The target is a YunC family protein from Desulfonatronospira sp., or possibly one domain of it.

Target sequence: MEECGQVIIDGKTYRYVDFPTPRTKLLVIRGGKGILGCGYFNMSVAEKIDEALAIVRGVQSVEDMLEAEVRKVSPAARELGVTPGMTGRQAMQLMA

The binder is a 126-residue nanobody (VHH) that starts as: QVQLVESGGGLVQAGGSLRLSCAVSGRTSSLSRNGWFRQAPGKEREFVAGINWKSGVLYVADSAKGRFTISRDNAKNSVYLQMDSLKPEDTALYYCAARLKSSTSTSHGESGFDYWGQGTQVTVSS

The predicted pose of the binder on its target:
């Protein structure tokens, strides 16, 4: 319950995971078309399976992810209009 | 100091609706997040829904998915929980909670909240 559930962002509902590790968090927000992931996510895997993935870093919460700058974008996410430098919130809107 | 006072609990038939209110008073500008928790007899208090003041992001536990809606009215310093499609398993004491801006916690659980109300009883009959 505490480590996953539903999050509503700009009127749209997403599933999230906020899993504490001994040193940090494993965080992801799932959209209908792709995912916004923390630095633990592997871009090479996303490319292989054609997953729409945008990666943000240095985040400790869903709110941090939404404010953070997208650092890496998979080809599938790029086709949805996601680009490095946009905010996680902007990326989620495109992958909703 | 911050005070939280819940109201709106009561007895309702399964399938019915209730709206819980939480009046927030005191140094309300010091808060970053409000939440609703519930505790059924013999169970641990569990997170139901939360709202982050700055981002406007809402969180809802899986047990409440699609049925409960958290909202806030800044003019009235109030936080609400709209509960629809109620089930007997929703019977519990419902608590309003608040997190300070100064808190370093990012937890959605009890440890992430600094202030608590006394609770309002919700009873759902079959």
């Amino acid at each position: 319950m505490e480590e996953c559930g539903q999050v509503i962002i700009d009127g749209k509902t997403y599933r999230y995971v906020d899993f504490p590790t001994p040193r940090t968090k494993l965080l992801v927000i799932r959209g209908g078309k792709g995912i916004l992931g923390c630095g633990y996510f592997n871009m090479s895997v996303a490319e292989k399976i054609d997953e729409a993935l945008a990666i943000v870093r240095g985040v400790q919460s869903v709110e941090d992810m939404l404010e953070a700058e997208v650092r890496k974008v998979s080809p599938a996410a790029r086709e949805l209009g996601v680009t490095p430098g946009m905010t996680g919130r902007q990326a989620m809107q495109l992958m909703a | 100091q911050v005070q939280l006072v819940e109201s709106g609990g009561g007895l309702v038939q399964a399938g019915g609706s209730l709206r819980l209110s939480c009046a927030v008073s005191g140094r309300t500008s010091s808060l970053s997040r409000n939440g609703w928790f519930r505790q059924a007899p013999g169970k641990e208090r569990e997170f139901v829904a939360g709202i982050n003041w700055k981002s406007g992001v809402l969180y809802v536990a899986d047990s409440a998915k699609g049925r409960f809606t958290i909202s806030r009215d800044n003019a009235k310093n109030s936080v609400y929980l709209q509960m629809d499609s109620l089930k007997p398993e929703d019977t519990a004491l419902y608590y309003c909670a608040a997190r300070l801006k100064s808190s370093t916690s990012t937890s959605h659980g009890e440890s992430g909240f600094d202030y608590w109300g006394q609770g309002t009883q919700v009873t759902v009959s079959s």

Numbering is sequential along each chain, not by an antibody scheme. All structures and binding outcomes here are computed predictions, not measurements.

The target's site combines an exposed strand, Q6 to I9, with a neighbouring helix carrying V62 and E63. Target V7, I9, Y16 and V62 offer a largely nonpolar surface, flanked by charged E2, R15, K25, E63 and R89.

In the starting model, binder L58 and V60 form backbone hydrogen bonds with target I8 and Q6. Binder Y59, in CDR2, lies against target V7, Y16, V62 and E63, and hydrogen-bonds to E63. In CDR3, binder T106 hydrogen-bonds to target K25, and binder H108 rests on target E2 and Y16. Each trial mutates the reference, the best design so far, and is compared with it.

## Trial 1: H108N, G109S

The H108N, G109S variant is predicted to engage the target about as strongly as the reference does. Binder N108 largely lets go of target E2 and Y16, while binder S109 settles against E2. Elsewhere, binder R33 gains a salt bridge to target E63, and binder D62 loses its hydrogen bond to target Q6. Gains and losses may cancel, and the reference stays.

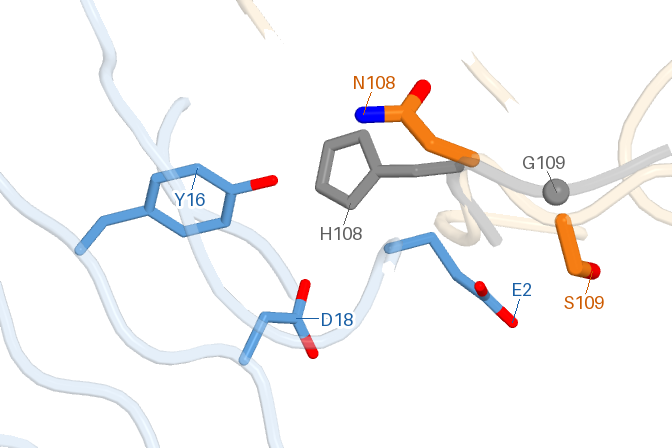
H108N and G109S near target E2, Y16 and D18, with old side chains gray, new ones orange and target residues blue. These views use one predicted model apiece and draw its polar contacts as dashes; some don't hold up in repeat predictions, and the text doesn't count them.

## Trial 2: L58F, T106S, G109K

Swap in L58F, T106S and G109K, and predicted binding ends up far weaker. Previously, binder L58 lay against target I8, and binder T106 against target Q60 and S61. The variant has no reliable placement on the target, so contacts cannot identify the cause.

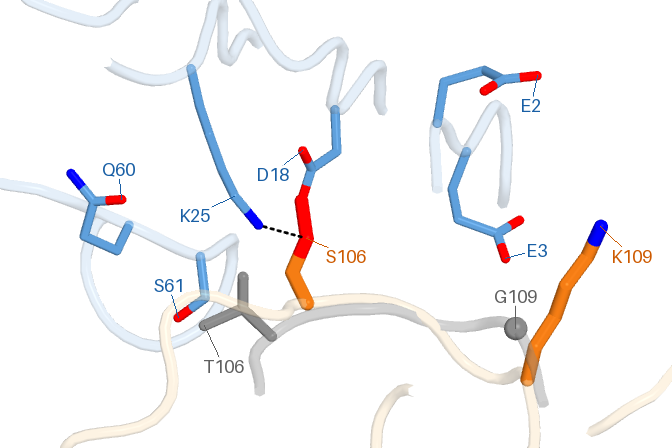
T106S and G109K with target E2, K25, Q60 and S61.

## Trial 3: S55T, Y59M, G109L

With S55T, Y59M and G109L, modelled binding gets much worse. Binder T55 and L109 behave like their predecessors. Binder M59 still covers target V7, Y16 and V62 but lacks the hydroxyl that bonded to E63. That loss is a plausible cause, though binder T106 also loses its bond to target K25.

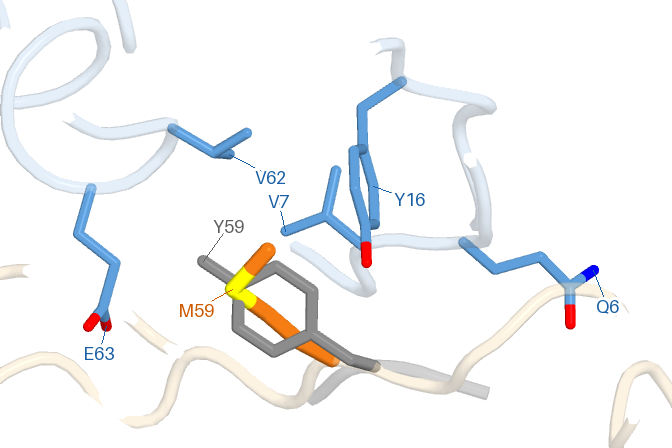
Y59M among target V7, Y16, V62 and E63.

## Trial 4: V57I, L58K

V57I with L58K: a better predicted binder. Binder I57 trades valine's packing on target I9 for glancing contacts with V7, I8, E63, L66 and R89. Binder K58 keeps both the packing and the backbone bond with target I8, a reminder that strand pairing uses main-chain atoms. Binder H108 also reaches target D18. These modest shifts do not clearly explain the gain. Both mutations enter the reference.

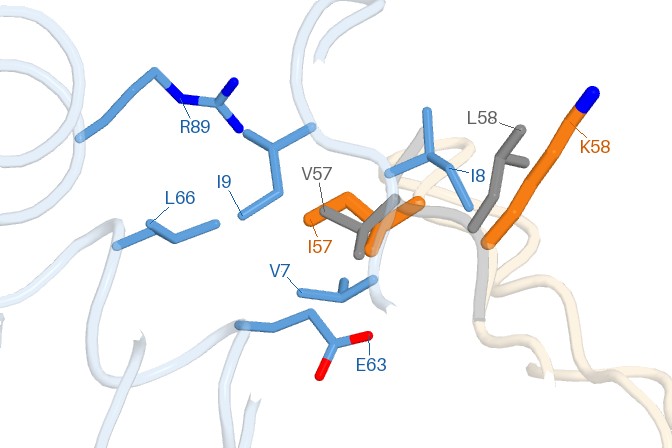
V57I and L58K beside target V7, I8, I9 and L66.

## Trial 5: Y59R, S107Q, G109K

Together, Y59R, S107Q and G109K push predicted binding sharply downward. No dependable complex emerges. Binder positions 107 and 109 only grazed the target before, so suspicion falls on placing a charged arginine where tyrosine covered nonpolar target V7 and V62.

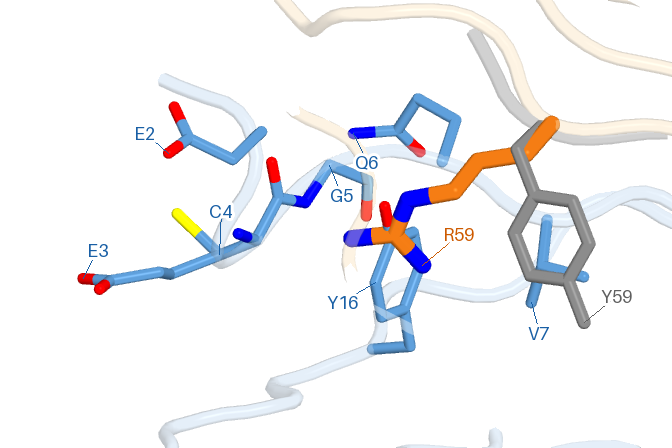
Y59R laid onto the earlier design's pose, near target Q6, V7 and Y16.

## Trial 6: W53V, H108L

The W53V, H108L variant is predicted to engage the target far less strongly than the reference. Binder H108 packed against target E2, Y16 and D18, whereas leucine only brushes Y16. Binder position 53 has no lasting target contact either way, although the large tryptophan might support the shape of CDR2.

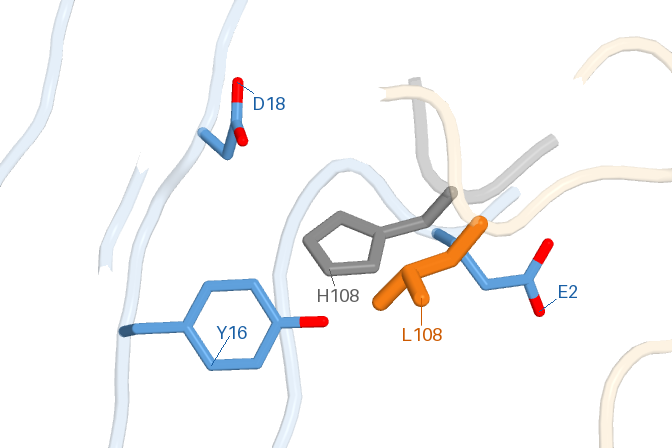
H108L with target E2, Y16 and D18.

## Trial 7: N52H, G109W

Bring in N52H and G109W, and the binder is expected to be far weaker. Binder N52 and G109 only skimmed target E63 and E2, respectively. Larger rings may crowd the interface or reshape the loops, but the variant's position is too uncertain to tell.

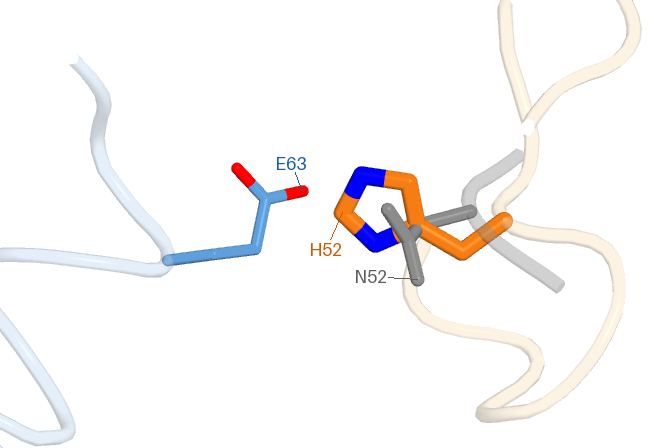
N52H laid onto the earlier design's pose, beside target E63.

## Trial 8: S55I, T104K, H108L

When it comes to S55I, T104K and H108L, predicted binding gets better. Where serine hardly reached target E63, binder I55 packs against target E63 and E67 and makes a backbone hydrogen bond to R89. Nearby, binder I57 settles onto target V7, I9 and L66. Binder position 104 stays out of steady contact, and L108 retains only target Y16.

Closer CDR2 packing probably supplies the gain, though no mutation is isolated. Since H108L also appeared in trial 6, either W53V did the harm there or the new partners compensate here. All three mutations are carried forward.

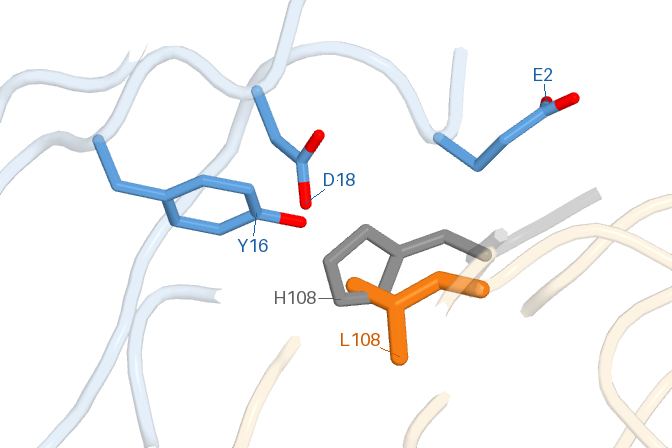
H108L beside target E2, Y16 and D18.

## Trial 9: K58L, S105N

K58L with S105N: a stronger binder in the model. The restored binder L58 meets target I8 just as lysine did, and neither residue at binder position 105 holds a target contact. Binder F47 and L108 now lean on target E2, so the benefit may be indirect. This variant becomes the reference.

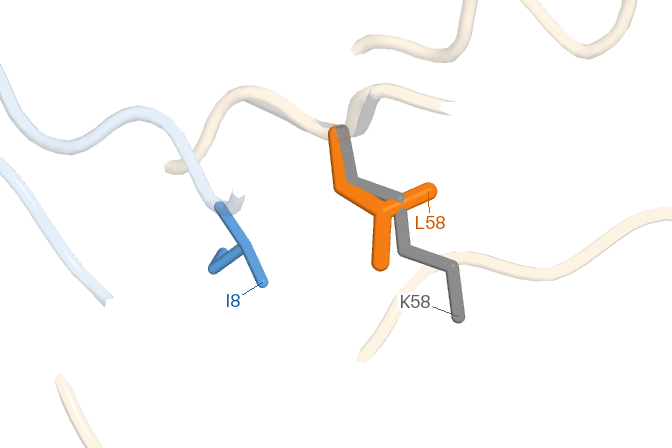
K58L next to target I8.

## Trial 10: N52F, I55F

N52F and I55F push computed binding downward. Binder F52 keeps contact with target E63, but F55 shifts from E63 onto target E67 and R89, losing the backbone bond to R89. Binder I57 comes away from target V7 and I9. The rings may be too bulky for CDR2 to sit closely, despite a new salt bridge from binder K54 to target E67.

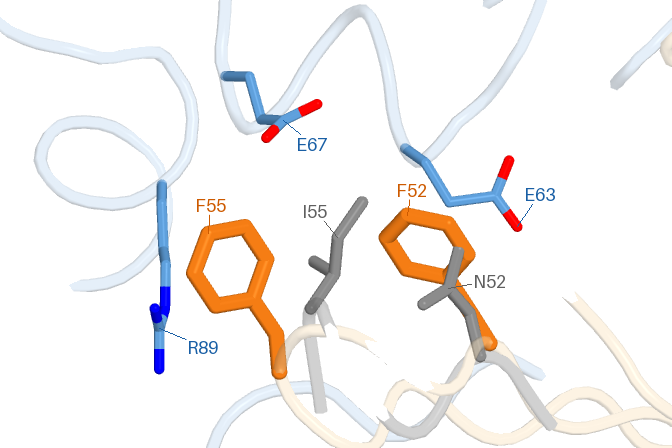
I55F and N52F with target E63, E67 and R89.

## Trial 11: I57E, Y59S

The I57E, Y59S variant is expected to bind far less strongly than the reference. It finds no convincing pose. Binder I57 and Y59 covered target V7, I9, Y16, V62 and L66 between them. Serine is probably too small for that job, and glutamate would bring negative charge near both this nonpolar patch and target E63.

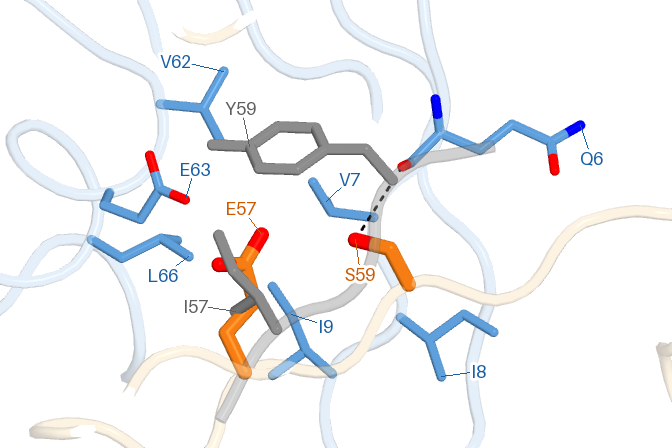
I57E and Y59S among target V7, I9, V62, E63 and L66.

## Trial 12: L58F, Y59S

Swap in L58F and Y59S, and predicted binding ends up much weaker. The complex is again too uncertain to read. Serine cannot reproduce the tyrosine's broad packing or its reach toward target E63, but L58F, beside target I8, also featured in trial 2 and may share the blame.

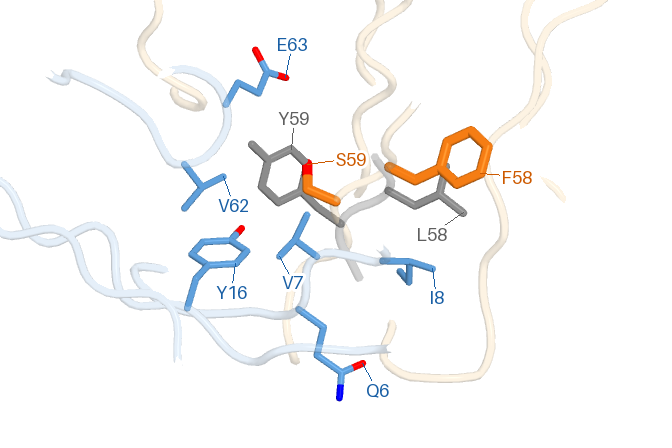
Y59S and L58F near target V7, I8, Y16 and E63.

## Trial 13: I55R, T106S, G109H

With I55R, T106S and G109H, modelled binding gets far worse. Binder R55 leaves target E63 for a salt bridge with E67, and binder H109 reaches target M1 and E3. However, binder S106 loses threonine's hydrogen bonds to target K25 and Q60, and binder I57 lifts off target V7 and I9. New peripheral contacts apparently cannot repay those losses.

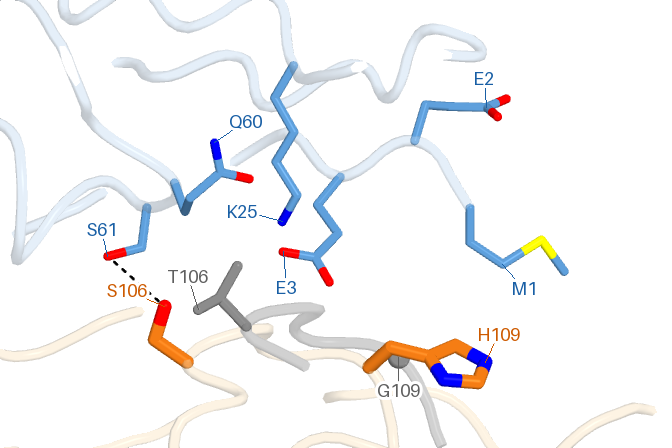
T106S and G109H with target M1, E3, K25, Q60 and S61.

## Trial 14: R33K, I55S, I57V

R33K, I55S and I57V: a far worse predicted binder. Binder K33 preserves the salt bridge to target E63. Binder S55 gives up packing on that glutamate, and V57 retains target I9 and L66 but loses V7 and E63. Binder Y59 also slips off target Y16. This supports, without isolating, a role for the two isoleucines in filling the interface.

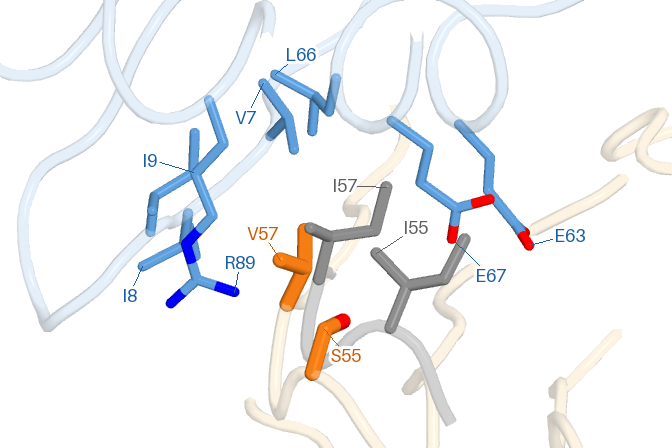
I57V and I55S beside target V7, I9, E63 and L66.

## Trial 15: I55Y, Y59S, S107D

I55Y, Y59S and S107D drive predicted binding steeply downward. There is no trustworthy pose to inspect. Removing the binder's ring at 59 from target V7, Y16 and V62 is again a likely contributor, though bulk at 55 or negative charge at 107 could add to it.

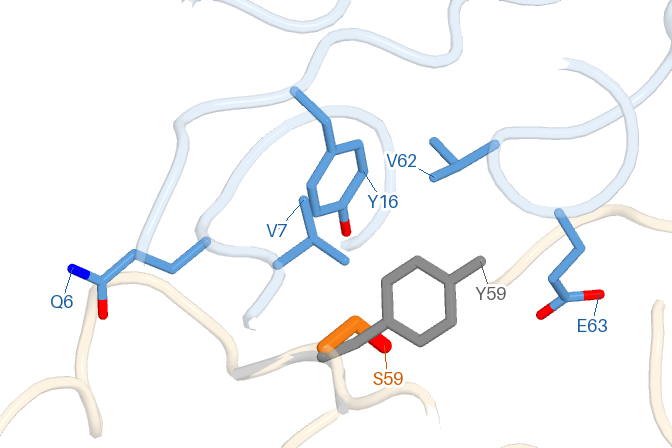
Y59S laid onto the earlier design's pose, among target V7, Y16, V62 and E63.

## Trial 16: I55T, L58I

The I55T, L58I variant is modelled as engaging the target much less strongly than the reference. Binder I58 keeps leucine's contacts with target I8. The smaller, more polar binder T55 loses the packing on target E63 and the backbone bond to R89, while binder I57 leaves target V7. The contacts point toward position 55, although changed branching at 58 may matter too.

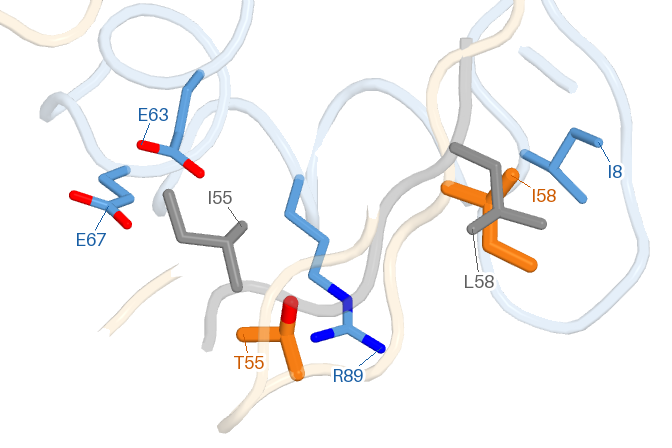
L58I and I55T with target I8, E63, E67 and R89.

## Trial 17: L58Y, G109H

Introduce L58Y and G109H, and the binder comes out far weaker in prediction. Binder Y58 maintains the contacts with target I8. Binder H109 presses on target E2, which glycine only grazed, but binder F47 and L108 lose E2, and binder T106 loses its packing on target Q60. The histidine may displace its neighbours.

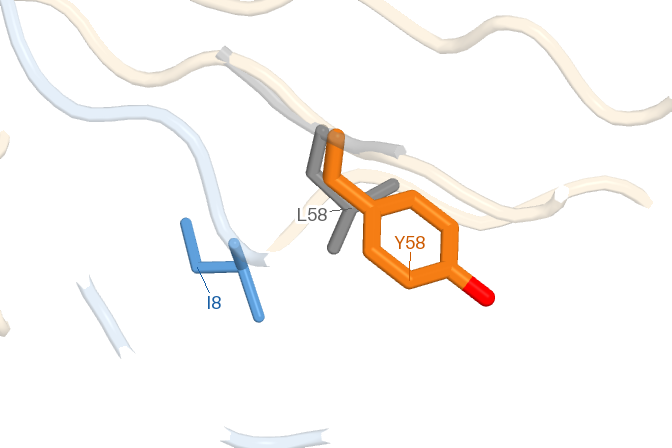
L58Y next to target I8.

## Trial 18: G56T, S107R

As for G56T and S107R, predicted binding gets much worse. Binder T56, like glycine, makes only faint contact. Binder R107 trades a light touch on target K25 for packing on M1 and P20 and a salt bridge with E3, while binder T106 loses its packing on target Q60. The contacts do not explain so large a drop; perhaps CDR2 needs glycine's backbone freedom.

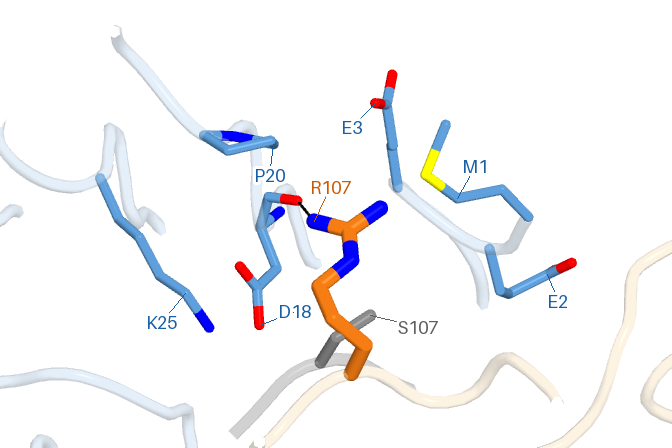
S107R near target M1, E3, P20 and K25.

## The resulting design

The best design overall comes from trial 9 and is predicted to bind far better than the start. It carries S55I, V57I, T104K, S105N and H108L, with position 58 back to leucine.

Final sequence: QVQLVESGGGLVQAGGSLRLSCAVSGRTSSLSRNGWFRQAPGKEREFVAGINWKIGILYVADSAKGRFTISRDNAKNSVYLQMDSLKPEDTALYYCAARLKSSKNTSLGESGFDYWGQGTQVTVSS

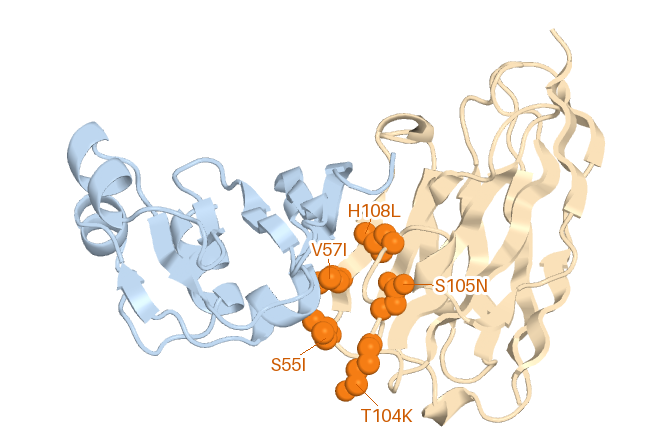
The whole final complex, with the target pale blue, the binder pale orange and side chains that differ from the start as orange spheres.

## What this target wants

The predictions favor a binder that pairs with the target's exposed strand and covers the adjacent nonpolar patch. Binder L58 and V60 supply the backbone pairing, and isoleucine at 57 spans target V7, I9 and L66. Tyrosine at 59 offers both a ring for packing and a hydroxyl for target E63; every variant replacing it fares far worse, though always alongside other mutations. Binder N52 and a medium-sized nonpolar residue at 55, here isoleucine, also pack against target E63, while binder R33 meets its charge.

Around this core, the models favor binder threonine at 106 for hydrogen bonds to target K25 and Q60, and aspartate at 62 opposite target R15. Binder F47 and L108 rest on target E2, with L108 also covering target Y16.

The predictions disfavor combinations that shrink binder 55 or 57, put rings at 52, 55 or 58, or replace W53, G56 or T106. Large residues at binder 109 likewise appear only in much poorer designs. Although the site has many acidic residues, the predictions favor preserving close CDR2 packing over adding salt bridges at the rim.